The starting design is a 69-residue helical minibinder that rests its second and third helices against an 8-oxo-dGTP diphosphatase from the Terrabacteria group.

Target sequence: MNNKKHIEVVAAVIKKDDKFFCCQRGQKNECAFKWEFPGGKIEPGETREEALKREIKEELDCNIIIEKFITTINYEYNTFLLTMHVYLCHLKDNEPILLEHKASLWCDKDKLETLDFAEADRLLLKFIK

Starting binder: SLEELSEEELEEMYEELMEIFESGEVSGEEADALLQEFKDRADVTDTEVADDLFFDAAMMFINYFPENQ

This is the structural model for those sequences.
């Protein structure tokens, strides 16, 4: 009932050869950033798919094809509500180039379960089959 | 009541908040309280820059303070 902001984002599960693309954000020499799937904020006037393609191009300098919707994750923090719409994708053309992230990995399913994901991203792992 | 911060002042507050998050010196509960204080300030300024700064702070909070630690 209060002024809790609702943050709505999209995320790409980019699959290639039974592996999934994961990123680690970071600026400066921070050593403990969590892993995440790439994506970002939906801007006013964008569809979810438009936002996802824009964010992937901005962050990774590549184009994706969205194959299907996987799920929506809703997570309530004390200060804000997070809604993340998750899509299965594959690369249309170029391999990802990290423009904003510190590191990346292509992970099979077992490797994904070993990474220290941000909490919201960790919740989506059970929907990746 | 909260004094309105300029966008530049809010950006300085954001940078200080990020240093605290990165330090490892605060609990998730302490970080959550700091994020709430930042949100309250950003809401008073009420500009696109303020909203973007809060979005960035919230994303960093998620990255540094997972639930169930």
């Amino acid at each position: 009932m209060n002024n809790k902001k609702h943050i709505e984002v999209v995320a790409a599960v980019i699959k290639k050869d039974d592996k999934f693309f994961c990123c680690q954000r970071g600026q400066k020499n921070e050593c403990a950033f969590k892993w995440e799937f790439p994506g970002g904020k939906i801007e006013p006037g964008e569809t979810r798919e438009e936002a996802l393609k824009r964010e992937i191009k901005e962050e990774l300098d590549c184009n994706i094809i969205i194959e299907k919707f996987i799920t929506t994750i809703n997570y309530e923090y004390n200060t804000f509500l997070l809604t993340m719409h998750v899509y299965l994708c594959h690369l249309k053309d170029n391999e990802p180039i990290l423009l904003e992230h510190k590191a990346s990995l292509w992970c099979d399913k077992d490797k994904l379960e070993t990474l220290d994901f941000a909490e919201a991203d960790r919740l989506l792992l059970k929907f990746i089959k | 009541s909260l004094e309105e911060l300029s966008e530049e002042e809010l950006e300085e507050m954001y940078e200080e908040l990020m240093e605290i998050f990165e330090s490892g010196e605060v609990s998730g509960e302490e970080a959550d309280a700091l994020l709430q204080e930042f949100k309250d300030r950003a809401d008073v300024t009420d500009t696109e820059v303020a909203d973007d700064l809060f979005f960035d702070a919230a994303m960093m909070f998620i990255n540094y303070f997972p639930e169930n630690q």

Helix 3 supplies most of the interface, laying Phe54, Phe55, Ala58, Met59 and Ile62 across a largely hydrophobic surface that includes target Ile7, Val9, Tyr77 and Phe80. Binder aspartates pair with target Lys5 and Lys41, and helix 2 meets the target loop at Asn78 and Thr79.

All structures and binding outcomes here are computed predictions, not measurements. Each round modifies the baseline, the best design so far. Residues are the binder's unless assigned to the target.

## Round 1

What do p.Phe61Tyr, p.Asn63Ser and p.Glu67Asn do together?

Result: They are predicted to improve binding and become the baseline. Ser63 forms a backbone-to-backbone hydrogen bond with target Lys34, where Asn63 simply packed. Tyr61 loosens against target Tyr77, and position 67 stays peripheral. The new bond may help, but no substitution is tested separately.

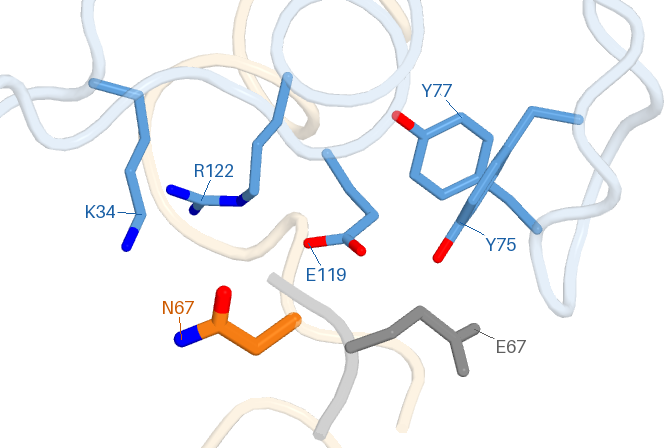
p.Glu67Asn near target Glu119 and Arg122, with the old side chain gray, the new orange and target residues blue. In every panel, a dashed line is a polar contact in that particular model; the text counts only contacts that most of the models share.

## Round 2

How does p.Lys39Leu in helix 2 fare?

Result: It is predicted to be neutral, and the baseline stands. Lys39 lies against target Lys5 and Thr79, whereas leucine only grazes target Thr79 and Phe80. Asp51 also loses its salt bridge to target Lys5, so the contacts do not explain the tolerance.

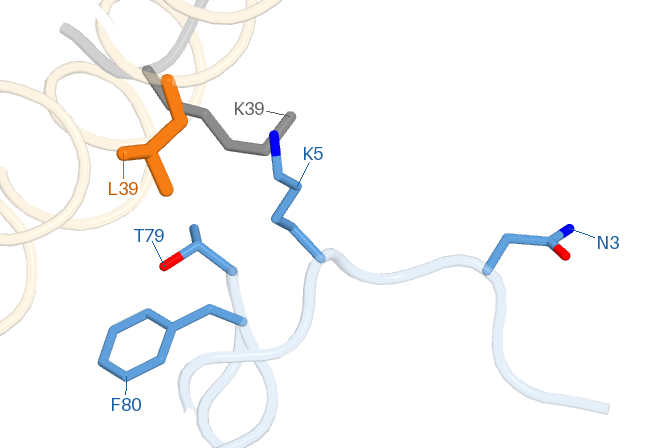
p.Lys39Leu beside target Lys5, Thr79 and Phe80.

## Round 3

What follows from p.Ala58Tyr with p.Asn67Arg?

Result: The pair is predicted to be strongly deleterious and is dropped. Ala58 sat against target Phe80, while Asn67 only brushed target Glu119. The variant cannot be placed reliably, perhaps because a ring does not fit where a methyl group did.

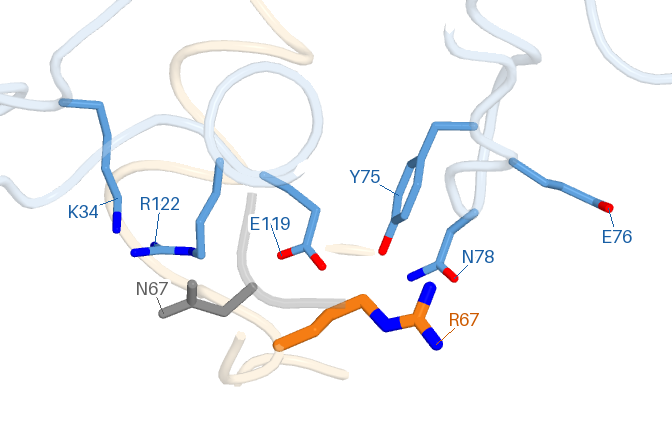
p.Asn67Arg with target Tyr75, Glu119 and Arg122.

## Round 4

How do p.Asp51Ile and p.Ala58Glu affect the design?

Result: They are predicted to impair binding severely, and neither is kept. No dependable binding arrangement emerges. Isoleucine cannot maintain Asp51's salt bridge to target Lys5, and glutamate would bring charge against target Phe80; either could be costly.

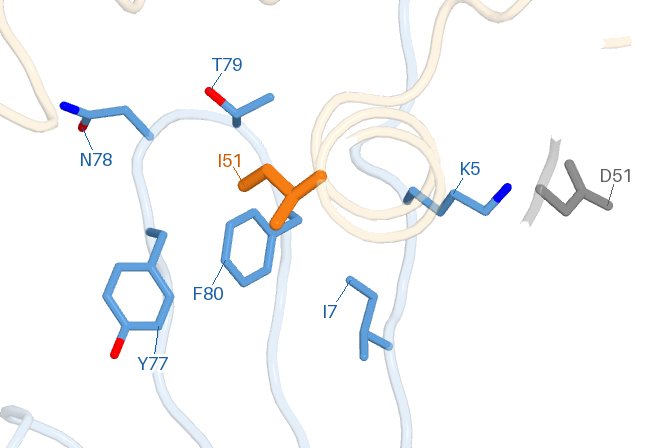
p.Asp51Ile overlaid on the baseline pose, with target Lys5 and Ile7.

## Round 5

What happens with p.Ser23Gln, p.Leu35Gly and p.Ala58Leu?

Result: Binding is predicted to be greatly impaired, so the baseline holds. Ser23 had no stable contact, but Leu35 and Ala58 both touched target Phe80. The variant's placement is uncertain. Glycine removes packing and can destabilize helices, while leucine may overfill position 58.

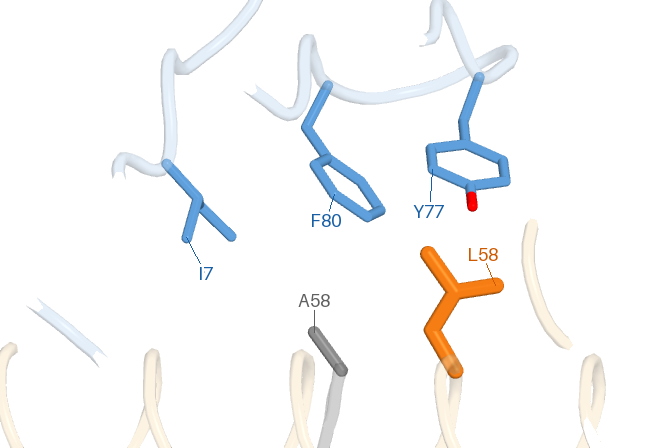
p.Ala58Leu among target Ile7, Tyr77 and Phe80.

## Round 6

Where do p.Asp52Glu, p.Ile62Arg and p.Ser63Asn lead?

Result: This set is predicted to be highly deleterious and is discarded. The original residues engaged target Lys41, the target Tyr77 and Phe80 rings, and the target Lys34 backbone, respectively. Without a trustworthy model of the complex, a long, charged arginine at a hydrophobic position is only a suspect.

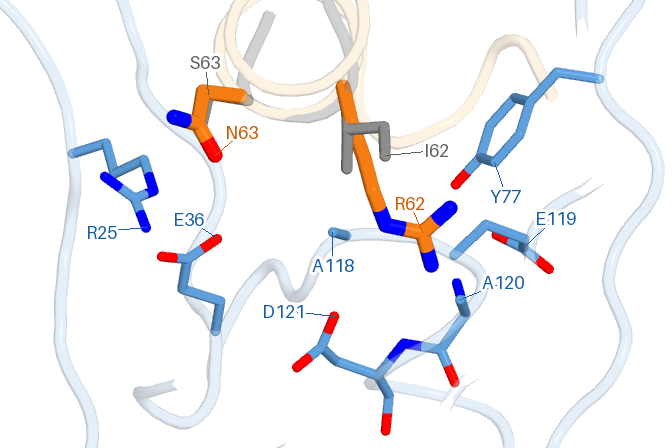
p.Ile62Arg and p.Ser63Asn overlaid on the baseline pose, with target Arg25, Glu36 and Tyr77.

## Round 7

What is the effect of p.Lys39Arg, p.Ala58Leu and p.Pro66Phe?

Result: They are predicted to impair binding sharply and are set aside. Lys39 met target Lys5 and Thr79, and Pro66 met target Lys34; the new contacts cannot be assigned. Crowding between Leu58 and target Phe80 is again plausible.

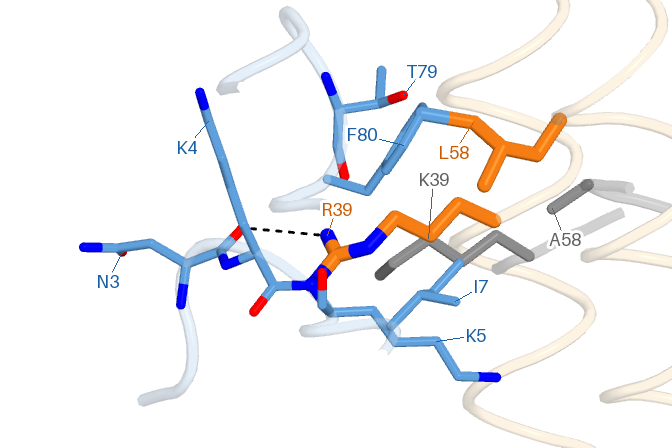
p.Lys39Arg and p.Ala58Leu with target Lys5, Thr79 and Phe80.

## Round 8

How does the design respond to p.Glu22Gln, p.Phe55His and p.Ala58Leu?

Result: A strongly deleterious effect is predicted, leaving the baseline unchanged. The binder finds no convincing orientation. Glu22 had touched target Gln27 and Asn29, and Phe55 had covered target Ile7, Val9 and Lys41. Polar histidine may suit that second patch poorly, and position 58 is enlarged too.

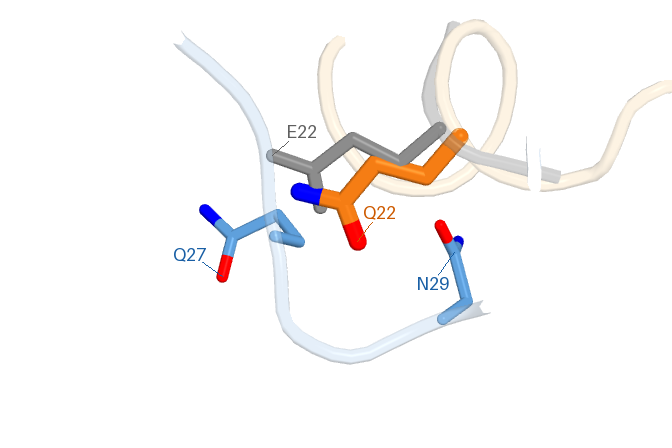
p.Glu22Gln overlaid on the baseline pose, with target Gln27 and Asn29.

## Round 9

What does p.Tyr64Ile in helix 3 do?

Result: It is predicted to improve binding greatly and joins the baseline. Tyrosine rested on target Phe33; isoleucine reaches both target Cys31 and Phe33, and Met60 now settles on that ring too. A compact, branched hydrophobe probably fits this loop more closely.

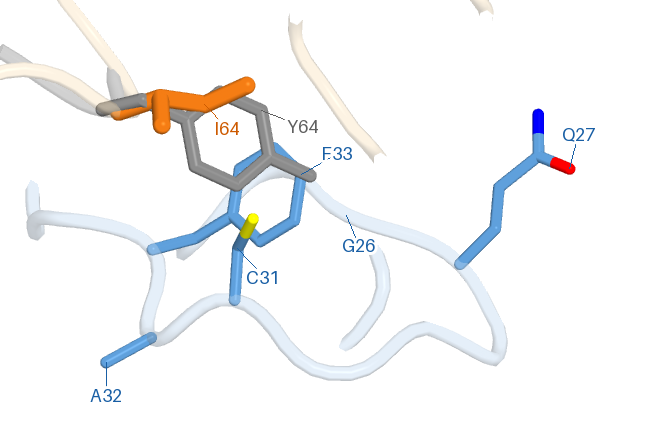
p.Tyr64Ile beside target Cys31 and Phe33.

## Round 10

What comes of combining p.Ser23Ala and p.Ala58Val?

Result: The combination is predicted to be severely deleterious and is not kept. Position 23 loses only a glancing contact with target Glu30. Val58 reaches target Ile7 as well as Phe80, but the binder shifts. Despite new contacts elsewhere, Asp52 leaves target Lys41, Phe54 leaves target Phe80 and Met59 leaves target Ile7. Even modest bulk at 58 seems to displace the helix.

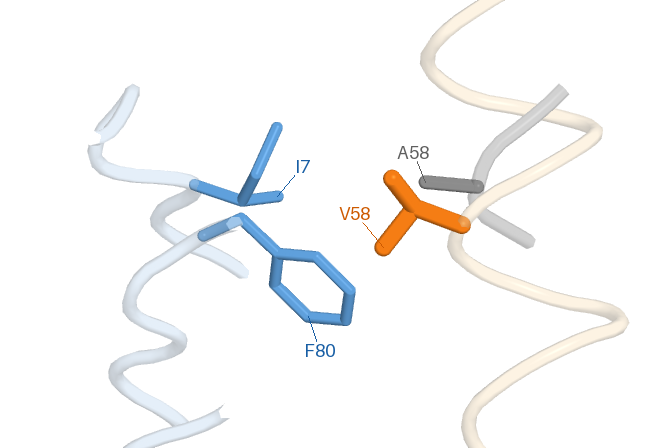
p.Ala58Val beside target Ile7 and Phe80.

## Round 11

How do p.Phe21His, p.Gly24Asp and p.Ile64Tyr compare with the baseline?

Result: They are predicted to impair binding heavily and are dropped. Positions 21 and 24 lose their light touch on target Cys31. Tyr64 merely skims target Phe33, and Met60 comes off it. Undoing round 9 probably explains much of the loss.

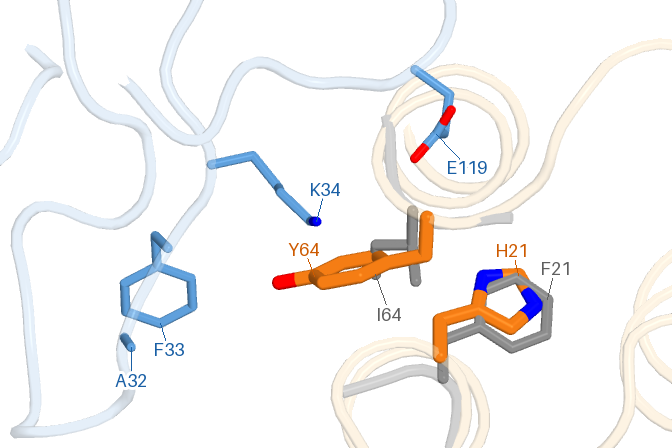
p.Ile64Tyr and p.Phe21His near target Phe33 and Lys34, with the old binder overlaid on the new pose.

## Round 12

What changes with p.Asp52Glu, p.Ser63Met and p.Ile64Met?

Result: Impaired binding is predicted, so the baseline stays. Glu52 retains the salt bridge to target Lys41, Met63 keeps its backbone bond and adds packing against target Lys34 and Glu36, and Met64 has the same partners as isoleucine. These contacts leave the decline unexplained.

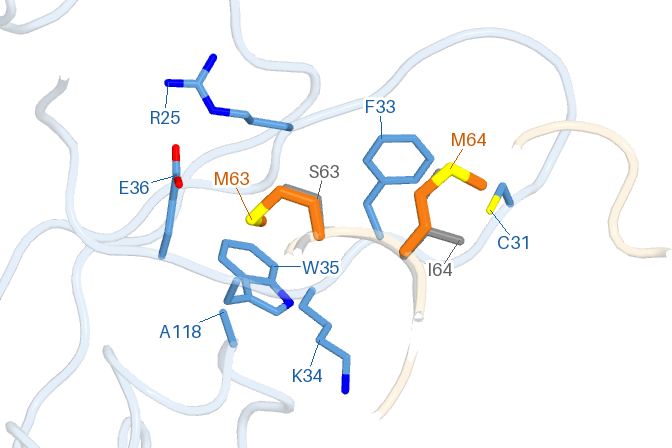
p.Ser63Met and p.Ile64Met with target Cys31, Phe33, Lys34 and Glu36.

## Round 13

What do p.Asp32Ser, p.Gln36Tyr and p.Asp40Ser do in helix 2?

Result: The trio is predicted to be deleterious and is not adopted. Ser32 still hydrogen-bonds to target Asn78 but lacks aspartate's packing there, which may matter. Position 36 stays against target Thr79, and position 40 has no lasting contact either way.

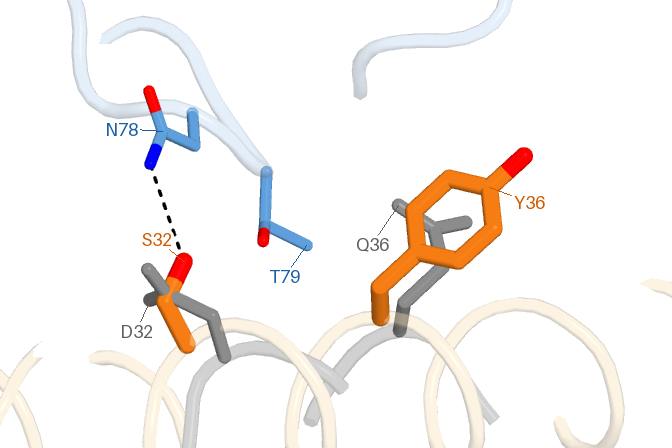
p.Asp32Ser and p.Gln36Tyr beside target Asn78 and Thr79.

## Round 14

How does p.Phe55Trp fare alongside p.Ala58Gln?

Result: Together they are predicted to impair binding drastically, and both are discarded. Phe55 lay on target Ile7, Val9, Gly40 and Lys41, and Ala58 on target Phe80. The variant has no reliable placement; added bulk at either site could be responsible.

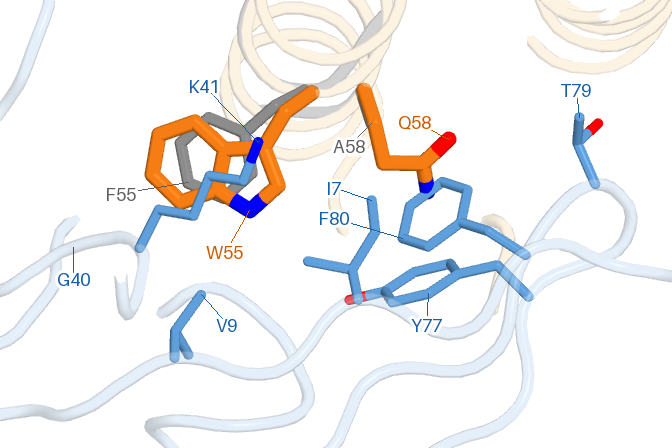
p.Phe55Trp and p.Ala58Gln overlaid on the baseline pose, with target Ile7, Val9 and Phe80.

## Round 15

What happens when p.Asp32Ser accompanies p.Glu48Met?

Result: The pair is predicted to be deleterious, and the baseline remains. Met48 removes a negative charge near target Glu43 but finds no steady partner. Ser32 again keeps the hydrogen bond to target Asn78 without the packing. Alongside round 13, this suggests that aspartate is preferable.

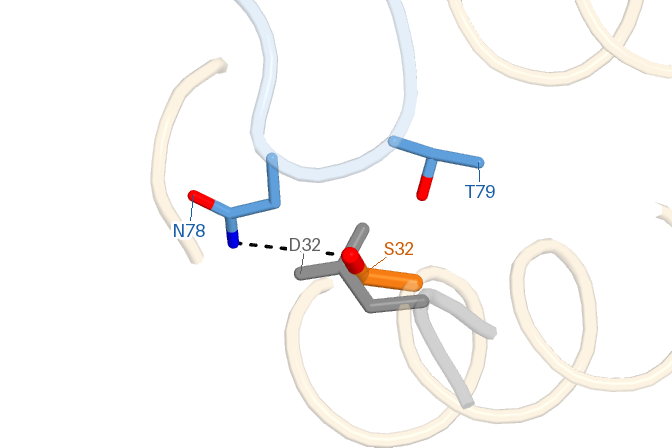
p.Asp32Ser beside target Asn78 and Thr79.

## Round 16

What is the outcome of p.Asp43Glu with p.Ile62Val?

Result: They are predicted to be beneficial and are carried forward. Position 43 gives up a faint contact with target Lys5, while Val62 keeps isoleucine's partners, target Tyr77 and Phe80. The smaller side chain may sit more comfortably, but the contacts do not show which substitution helps.

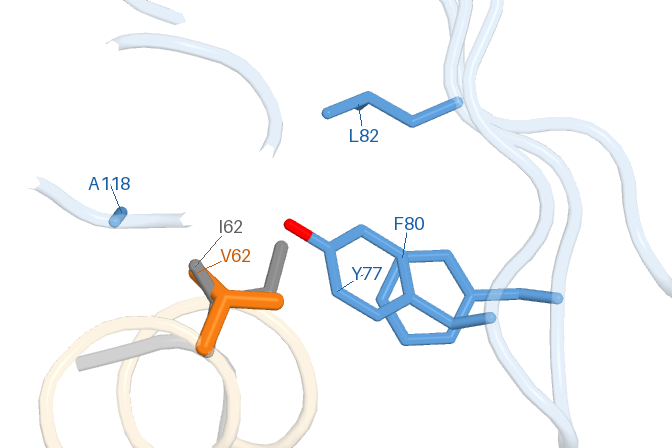
p.Ile62Val among target Tyr77, Phe80 and Leu82.

## What this target favors

The round 16 design is the best overall, predicted to bind far better than the start. It carries p.Asp43Glu, p.Phe61Tyr, p.Ile62Val, p.Asn63Ser, p.Tyr64Ile and p.Glu67Asn.

Final binder: SLEELSEEELEEMYEELMEIFESGEVSGEEADALLQEFKDRAEVTDTEVADDLFFDAAMMYVSIFPNNQ

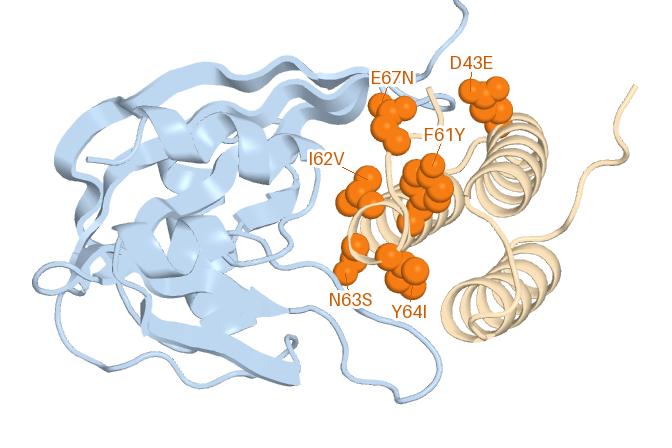
The final complex, with the target pale blue, the binder pale orange and substituted side chains as orange spheres.

The predictions favor a hydrophobic face of Leu35, Phe54, Phe55, Met59 and a compact Val62 over target Ile7, Val9, Tyr77 and Phe80, with alanine at 58. Every larger residue tried at 58 accompanies a large predicted loss, although none is tested alone. The clearest single gain is branched, aliphatic Ile64 against target Cys31 and Phe33, with Met60 alongside.

Around this core, the favored design keeps acidic Asp51 and Asp52 opposite target Lys5 and Lys41, Asp32 on target Asn78, and a small Ser63 at the target Lys34 backbone. The predictions argue against bulk at 58 and tyrosine at 64 and, more tentatively, against charge at 62, glycine at 35, serine at 32 or replacing Phe55.